# Reading a nanobody interface with L11 methyltransferase

The starting design was a 112-residue nanobody directed at the 50S ribosomal protein L11 methyltransferase of Lactobacillales, or possibly one domain of it. Nothing was measured: all structures and effects on binding here came from computation.

Target sequence: HPLRVSRFLTIVPKWEHYTPQQPDELVLTLDPGMAFGTDTHPTTQLMLSLLESLVRGGETMIDVGTGSGILAIAAERLGVSQILATDVDEIAVKNAQANIALNPVSHITVKA

Starting nanobody: EVQLVESGGGLVQAGGSLRLSCVASGIDINNYVNAWYRQPPGNERDWVATIRPSRTRYADSVKGRFTVSRDNAKNTLYLQMNSLEPEDTATYYCWDSRNNIWGQGTLVTVSS

Computed backbone of the complex, before any changes:
Amino acid sequence: HPLRVSRFLTIVPKWEHYTPQQPDELVLTLDPGMAFGTDTHPTTQLMLSLLESLVRGGETMIDVGTGSGILAIAAERLGVSQILATDVDEIAVKNAQANIALNPVSHITVKA
Amino acid sequence: EVQLVESGGGLVQAGGSLRLSCVASGIDINNYVNAWYRQPPGNERDWVATIRPSRTRYADSVKGRFTVSRDNAKNTLYLQMNSLEPEDTATYYCWDSRNNIWGQGTLVTVSS
Repeated sequence: HPLRVSRFLTIVPKWEHYTPQQPDELVLTLDPGMAFGTDTHPTTQLMLSLLESLVRGGETMIDVGTGSGILAIAAERLGVSQILATDVDEIAVKNAQANIALNPVSHITVKA
Repeated sequence: EVQLVESGGGLVQAGGSLRLSCVASGIDINNYVNAWYRQPPGNERDWVATIRPSRTRYADSVKGRFTVSRDNAKNTLYLQMNSLEPEDTATYYCWDSRNNIWGQGTLVTVSS
């Protein structure tokens, strides 16, 4: 089921139909079969909250150990202009690419 | 075809006010992230303000004096600048997250 990370940021599994509860709510869509437990972990939620507080718009970012790609996806949605997402695990790289495709983002490059 | 055009810059005495406009064409800026930056003569480009669907944020040096806003019907970003100081002298640029593009800039000169 959907996870509200903040007042304006919600993580939604790709199979769910979710209606934003507030104007301008950012909905991040993920495939739960790959890394859903990691994406709902309190540490991930804390990192998403920090991104929301720190991003000014127009920065560039490197996301090392991107896993599911959720931080890179959130960063672009919050206004980071270009993201390089890396992971040594090729399964993680494929997972990140799949999750990126589920979201309205276009400025993320994923590398092994 | 996709452009951001700033206007409203000029010469103003300290304590005065100006409103900058940034008109977007070829792209709809509504519900995305936009920002104002400025480049003082001989210095690096500095962050001024950000508008996101969820909230606005300001650099400490302009908080309380500057207000960023958006007119969705006119596809225009504004920066209202009050209580201007000579240190506000700069070329002001708007930025759009959707295409990761900058405007050409508009010069603001604040005389003492």

Residues are numbered sequentially along each chain, without an antibody numbering scheme.

The nanobody sat mainly against the target's Val55–Gly58 loop and neighboring helices. Its CDR2 arginines, Arg52, Arg55 and Arg57, hydrogen-bonded to target backbone at Glu52, Ser53 and Val55. Framework Trp47 and CDR2 Thr50 lay against target Arg56, while framework Tyr37 bonded to the backbone of target Gly57. CDR1 Val33 covered target Leu78 and Gly79, and CDR3 reached target Ser81 and His107.

Each variant was built from the incumbent, the best design up to that point, and compared with it.

## P53H

The P53H substitution reduced predicted affinity. Binder Pro53, in CDR2, had only grazed target Asp24, and the variant could not be placed reliably. So marginal a contact did not explain the loss.

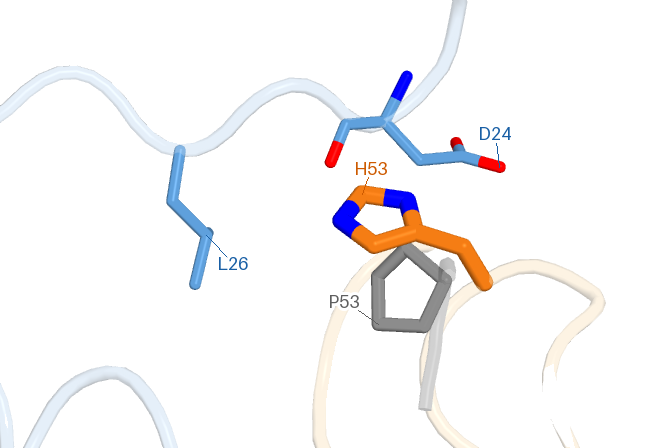
P53H overlaid on the earlier pose near target Asp24 and Leu26, with the old side chain gray, the new one orange and target residues blue. The close-ups each come from a single predicted structure, whose polar contacts are dashed; a bond that most other predictions lack is treated as absent in the text.

## N31I/T50R/R57V/N100H

Modeling placed N31I/T50R/R57V/N100H below the incumbent, without a dependable pose. Binder Asn31 had lacked a steady contact, but Thr50, Arg57 and Asn100 had all touched the target. Arginine at 50 may have been repelled by target Arg56, although no substitution was isolated.

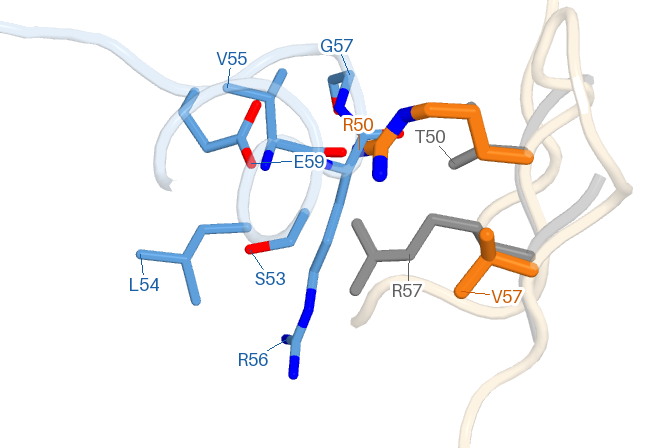
T50R and R57V overlaid on the earlier pose near target Ser53, Val55 and Arg56.

## R57Q

When R57Q was modeled, the complex was stabilized, and this variant became the incumbent. Binder Arg57 had bonded to the backbone of target Ser53 and Val55, whereas glutamine merely brushed Val55. Elsewhere, binder Ser54 traded packing on target Phe8 for hydrogen bonds to Asp24, and binder Arg55 settled against Phe8. Binder Val33 and Arg52 lost their packing on target Gly79 and Leu78, respectively. The gain therefore seemed to come from a repositioning of CDR2.

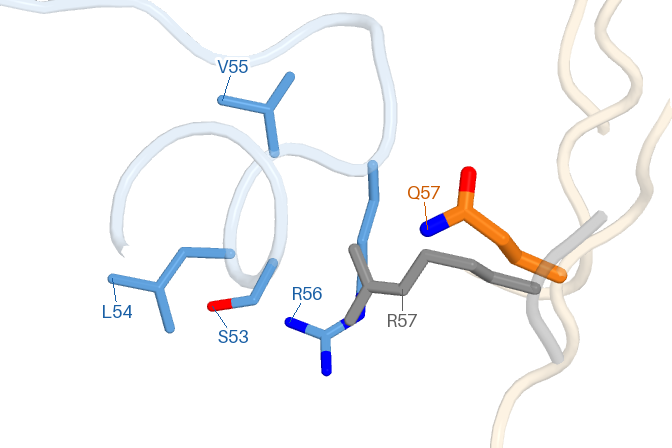
R57Q beside target Ser53, Val55 and Arg56.

## T50F

With T50F, the binder was expected to bind far worse. Binder Thr50 had both lain against target Arg56 and bonded to its backbone. Phenylalanine removed the hydroxyl and added bulk that this CDR2 perhaps could not accommodate, and no clear pose emerged.

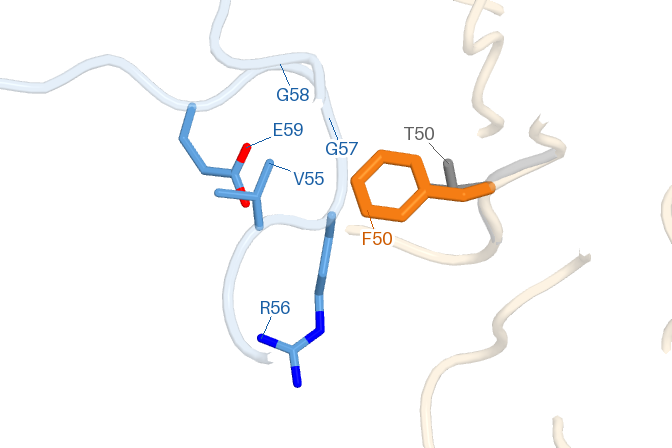
T50F overlaid on the earlier pose near target Arg56 and Gly57.

## T50F/R52Q/P53E/Q57K

The T50F/R52Q/P53E/Q57K variant was a stronger predicted binder and replaced the incumbent. Binder Phe50 rested on target Arg56, whose backbone now bonded to binder Trp47. Binder position 52 exchanged backbone bonds at target Val55 and Leu78 for bonding at Arg77, and Glu53, like the proline before it, lay against target Asp24. The long, flexible binder Lys57 reached the backbone of target Glu52, Ser53 and Val55.

Binder Val33 regained target Gly79, while binder Arg55 swapped a salt bridge with target Asp24 for the backbone of Glu52. No single substitution could take the credit, but the effect of Phe50 evidently depended on its neighbors.

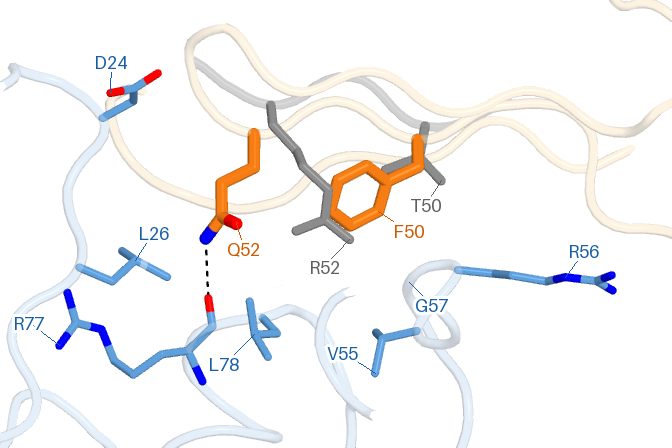
R52Q and T50F near target Arg56, Arg77 and Leu78.

## E53L

The E53L substitution was about neutral for predicted affinity and was not kept. Leucine lay against target Asp24 just as glutamate had, suggesting that charge mattered little at this CDR2 position.

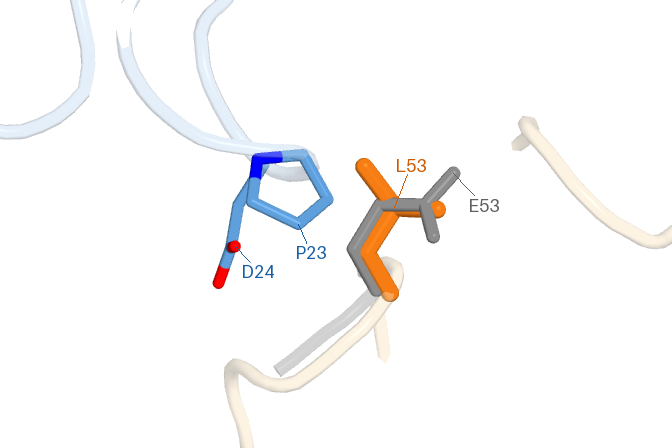
E53L beside target Pro23 and Asp24.

## W95M

W95M fell far below the incumbent in the predictions and yielded no trustworthy pose. Binder Trp95, in CDR3, had spanned target Gly57, Gly58, Gly79 and Ser81. Glycines leave backbone exposed to a broad, flat ring, a fit that flexible methionine probably could not reproduce.

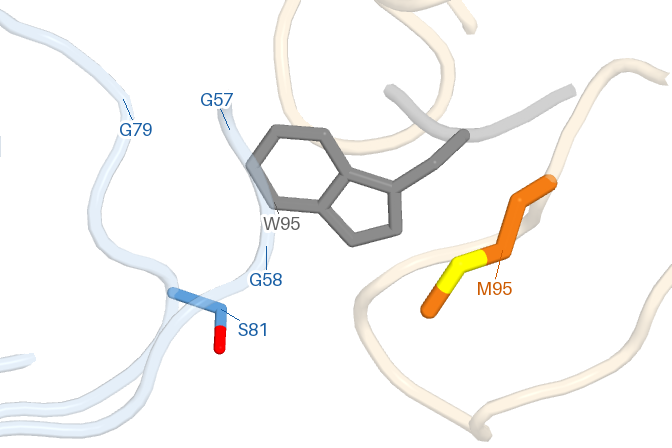
W95M beside target Gly57, Gly58, Gly79 and Ser81.

## Q52R/W95H/R98L/N100S

When Q52R/W95H/R98L/N100S was modeled, the complex was strongly destabilized and its geometry became uncertain. The replaced binder residues had engaged target Arg77, the glycine patch, His107 and Ser81. Shrinking the ring at 95 was a plausible cause, though the other substitutions may have contributed.

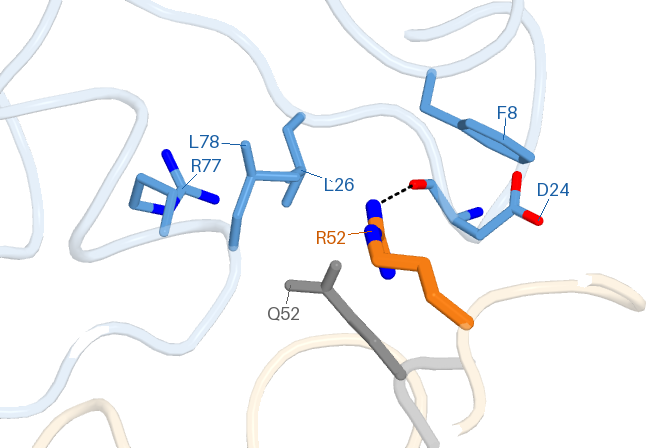
Q52R near target Asp24, Leu26 and Arg77.

## A35S/E53D/R55Y/N100W

As for A35S/E53D/R55Y/N100W, predicted binding ended up far worse, with no settled pose. Binder Ala35 had only skimmed the target, and Glu53 had touched target Asp24. Tyrosine may have failed to mimic binder Arg55 at target Phe8 and Glu52, or tryptophan at 100 may have crowded target Ser81.

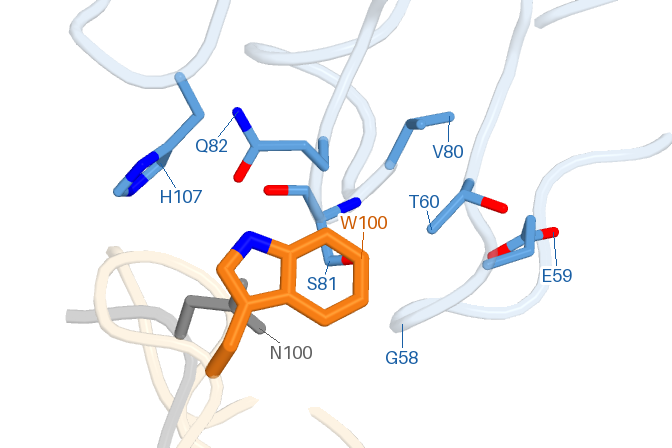
N100W overlaid on the earlier pose near target Ser81, Gln82 and His107.

## W95S

The W95S variant was a much weaker predicted binder and could not be positioned with confidence. Serine was presumably too small to cover the target's glycine patch. Together with the methionine result, this argued that binder position 95 needed a large, flat side chain.

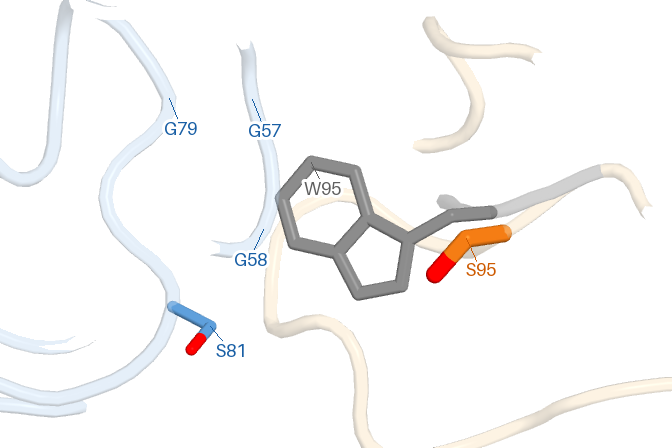
W95S overlaid on the earlier pose near target Gly57, Gly58, Gly79 and Ser81.

## V33P

The V33P substitution enhanced predicted affinity and was carried forward. Proline kept valine's contacts with target Leu78 and Gly79, and binder Phe50 extended its packing to target Gly57. The proline ring may have stiffened CDR1 while still presenting a compact nonpolar surface.

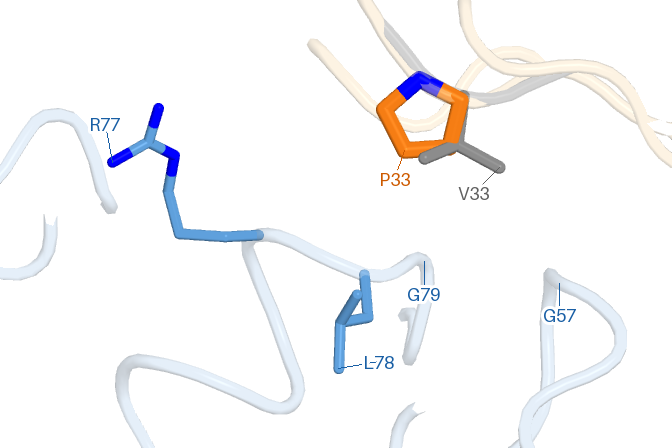
V33P beside target Leu78 and Gly79.

## P33V/Q52R/S54T/K57R

Modeling put P33V/Q52R/S54T/K57R far below the incumbent. Binder Val33 touched target Gly79 but lost Leu78, and binder Arg52 left target Arg77 for Asp24 and Leu26. Binder Thr54 and Arg57 preserved their predecessors' hydrogen bonds, Arg57 added packing on target Ser53, and binder Arg55 gained a salt bridge to target Glu52. These additions apparently did not make up for the weakened hold around target Arg77 and Leu78, though the cause was not isolated.

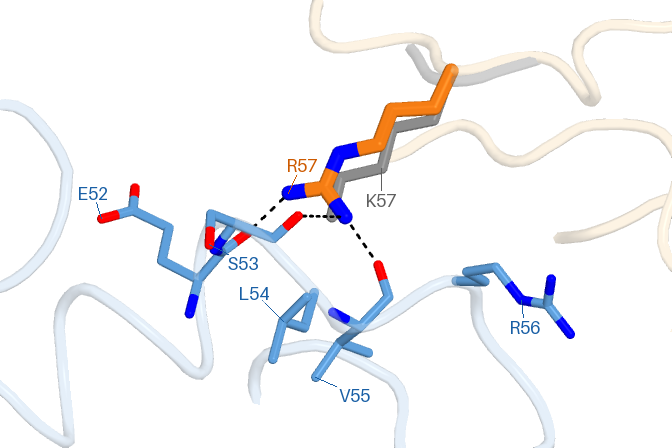
K57R beside target Glu52, Ser53 and Val55.

## Q52D/R55P/R98V/N99F

In the model, Q52D/R55P/R98V/N99F greatly destabilized the complex, leaving no reliable pose. Binder Gln52 and Arg55 had bonded to target backbone at Arg77 and Glu52, and neither aspartate nor proline has a side-chain donor to do that. Binder Arg98 and Asn99, both beside target His107, changed too, so the cause remained uncertain.

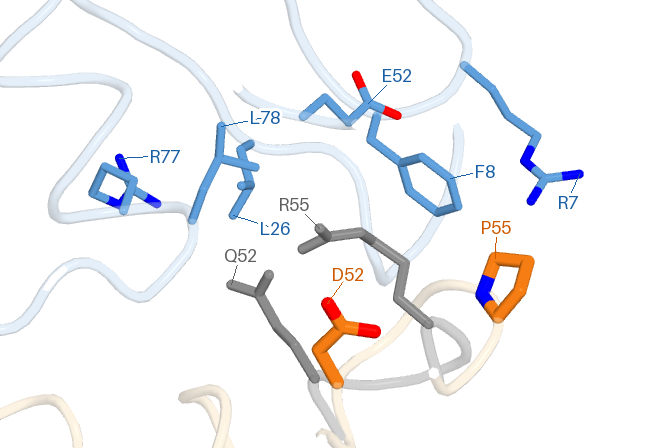
Q52D and R55P overlaid on the earlier pose near target Phe8, Glu52 and Arg77.

## P33R/A35E/E53P/R98K

With P33R/A35E/E53P/R98K, binding was expected to be much worse, and placement was unresolved. Long, charged side chains replaced compact binder residues facing target Leu78 and Gly79 (Pro33) and Arg56 and Gly57 (Ala35). Crowding was plausible, but could not be separated from the changes facing target Asp24 and His107.

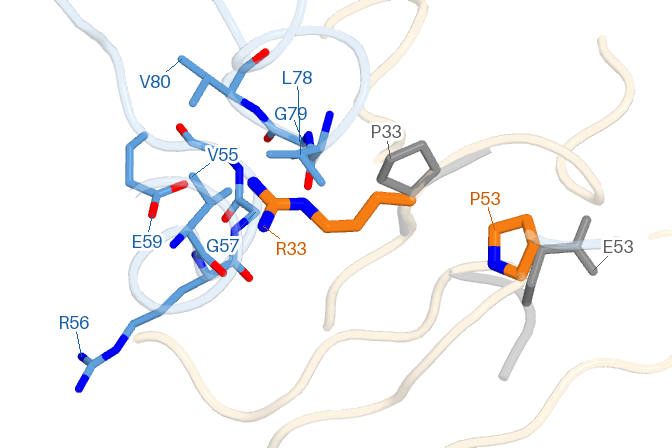
P33R and E53P overlaid on the earlier pose, with target Arg56, Gly57, Leu78 and Gly79.

## N100G

The N100G variant was a weaker predicted binder than the incumbent. Binder Asn100 had lain against target Ser81 and bonded to its backbone, whereas glycine kept no lasting contact. Binder Ser97 and Arg98 also lost their backbone bonds to target His107, suggesting that the asparagine helped hold CDR3 in place.

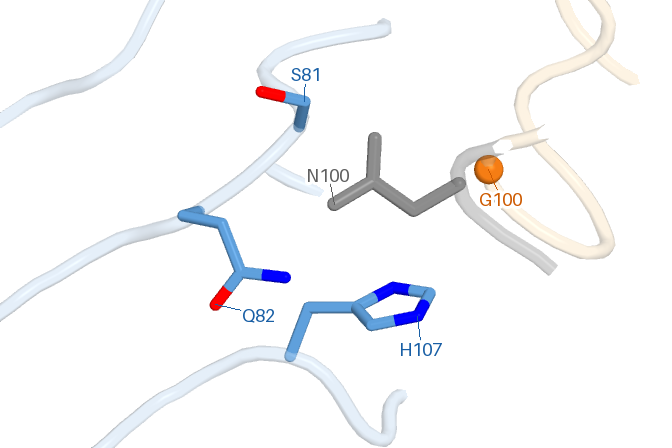
N100G beside target Ser81, Gln82 and His107.

## P33A/Q52N/K57D/S97R

The P33A/Q52N/K57D/S97R substitutions sharply reduced predicted affinity and gave no credible pose. They shrank the binder side chains facing target Leu78 and Arg77 and enlarged one beside His107. Aspartate at binder 57 also put negative charge where lysine had met target backbone oxygens. Any of these could have contributed.

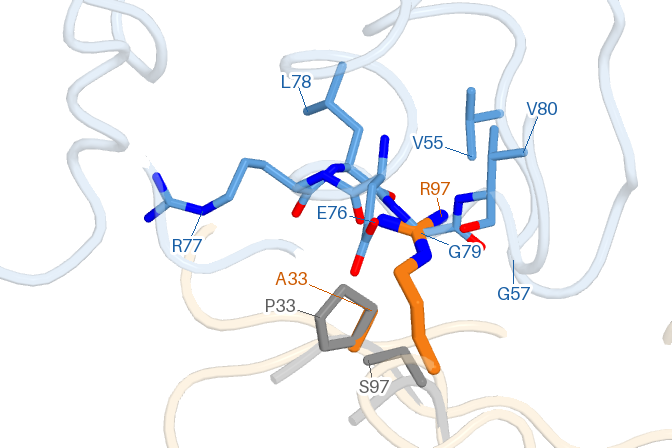
S97R and P33A overlaid on the earlier pose near target Arg77, Leu78 and Gly79.

## The resulting design

The best design carried V33P/T50F/R52Q/P53E/R57K relative to the start. It was predicted to bind far better than the starting nanobody, with moderate confidence in the modeled interface.

Its sequence: EVQLVESGGGLVQAGGSLRLSCVASGIDINNYPNAWYRQPPGNERDWVAFIQESRTKYADSVKGRFTVSRDNAKNTLYLQMNSLEPEDTATYYCWDSRNNIWGQGTLVTVSS

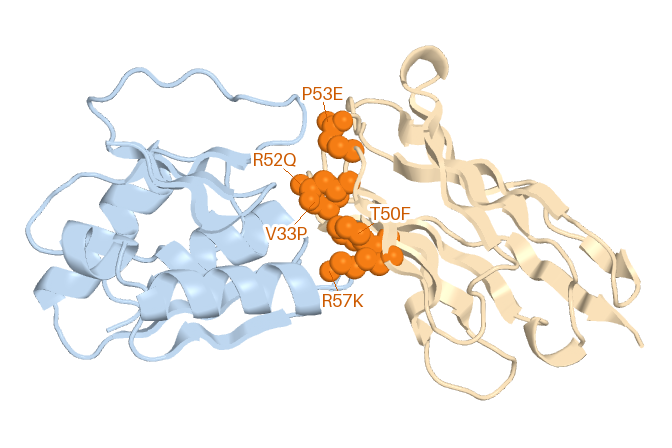
The whole final complex, with the target pale blue, the binder pale orange and side chains that differ from the start as orange spheres.

## What this target wants from a binder

The predictions favored covering the target's exposed backbone and supplying it with hydrogen-bond donors. The clearest preferences were for binder Trp95, a broad ring over target Gly57, Gly58, Gly79 and Ser81; compact Pro33 against target Leu78 and Gly79; and the Asn100 amide at target Ser81. Framework Tyr37 and Trp47 engaged target Gly57 and Arg56, but were never varied.

In CDR2, the predictions favored a combination: aromatic Phe50 on target Arg56, with donors Gln52, Arg55 and Lys57 reaching target backbone at Arg77, Glu52, Ser53 and Val55. Binder Ser54 offered a hydroxyl to target Asp24, and position 53 accepted glutamate or leucine about equally.

They argued against shrinking binder Trp95, removing the side chain at 100, or introducing Phe50 without accompanying CDR2 changes. With less certainty, since these came in groups, they also disfavored long, charged residues at binder 33 and 35 and acidic ones at 52 and 57.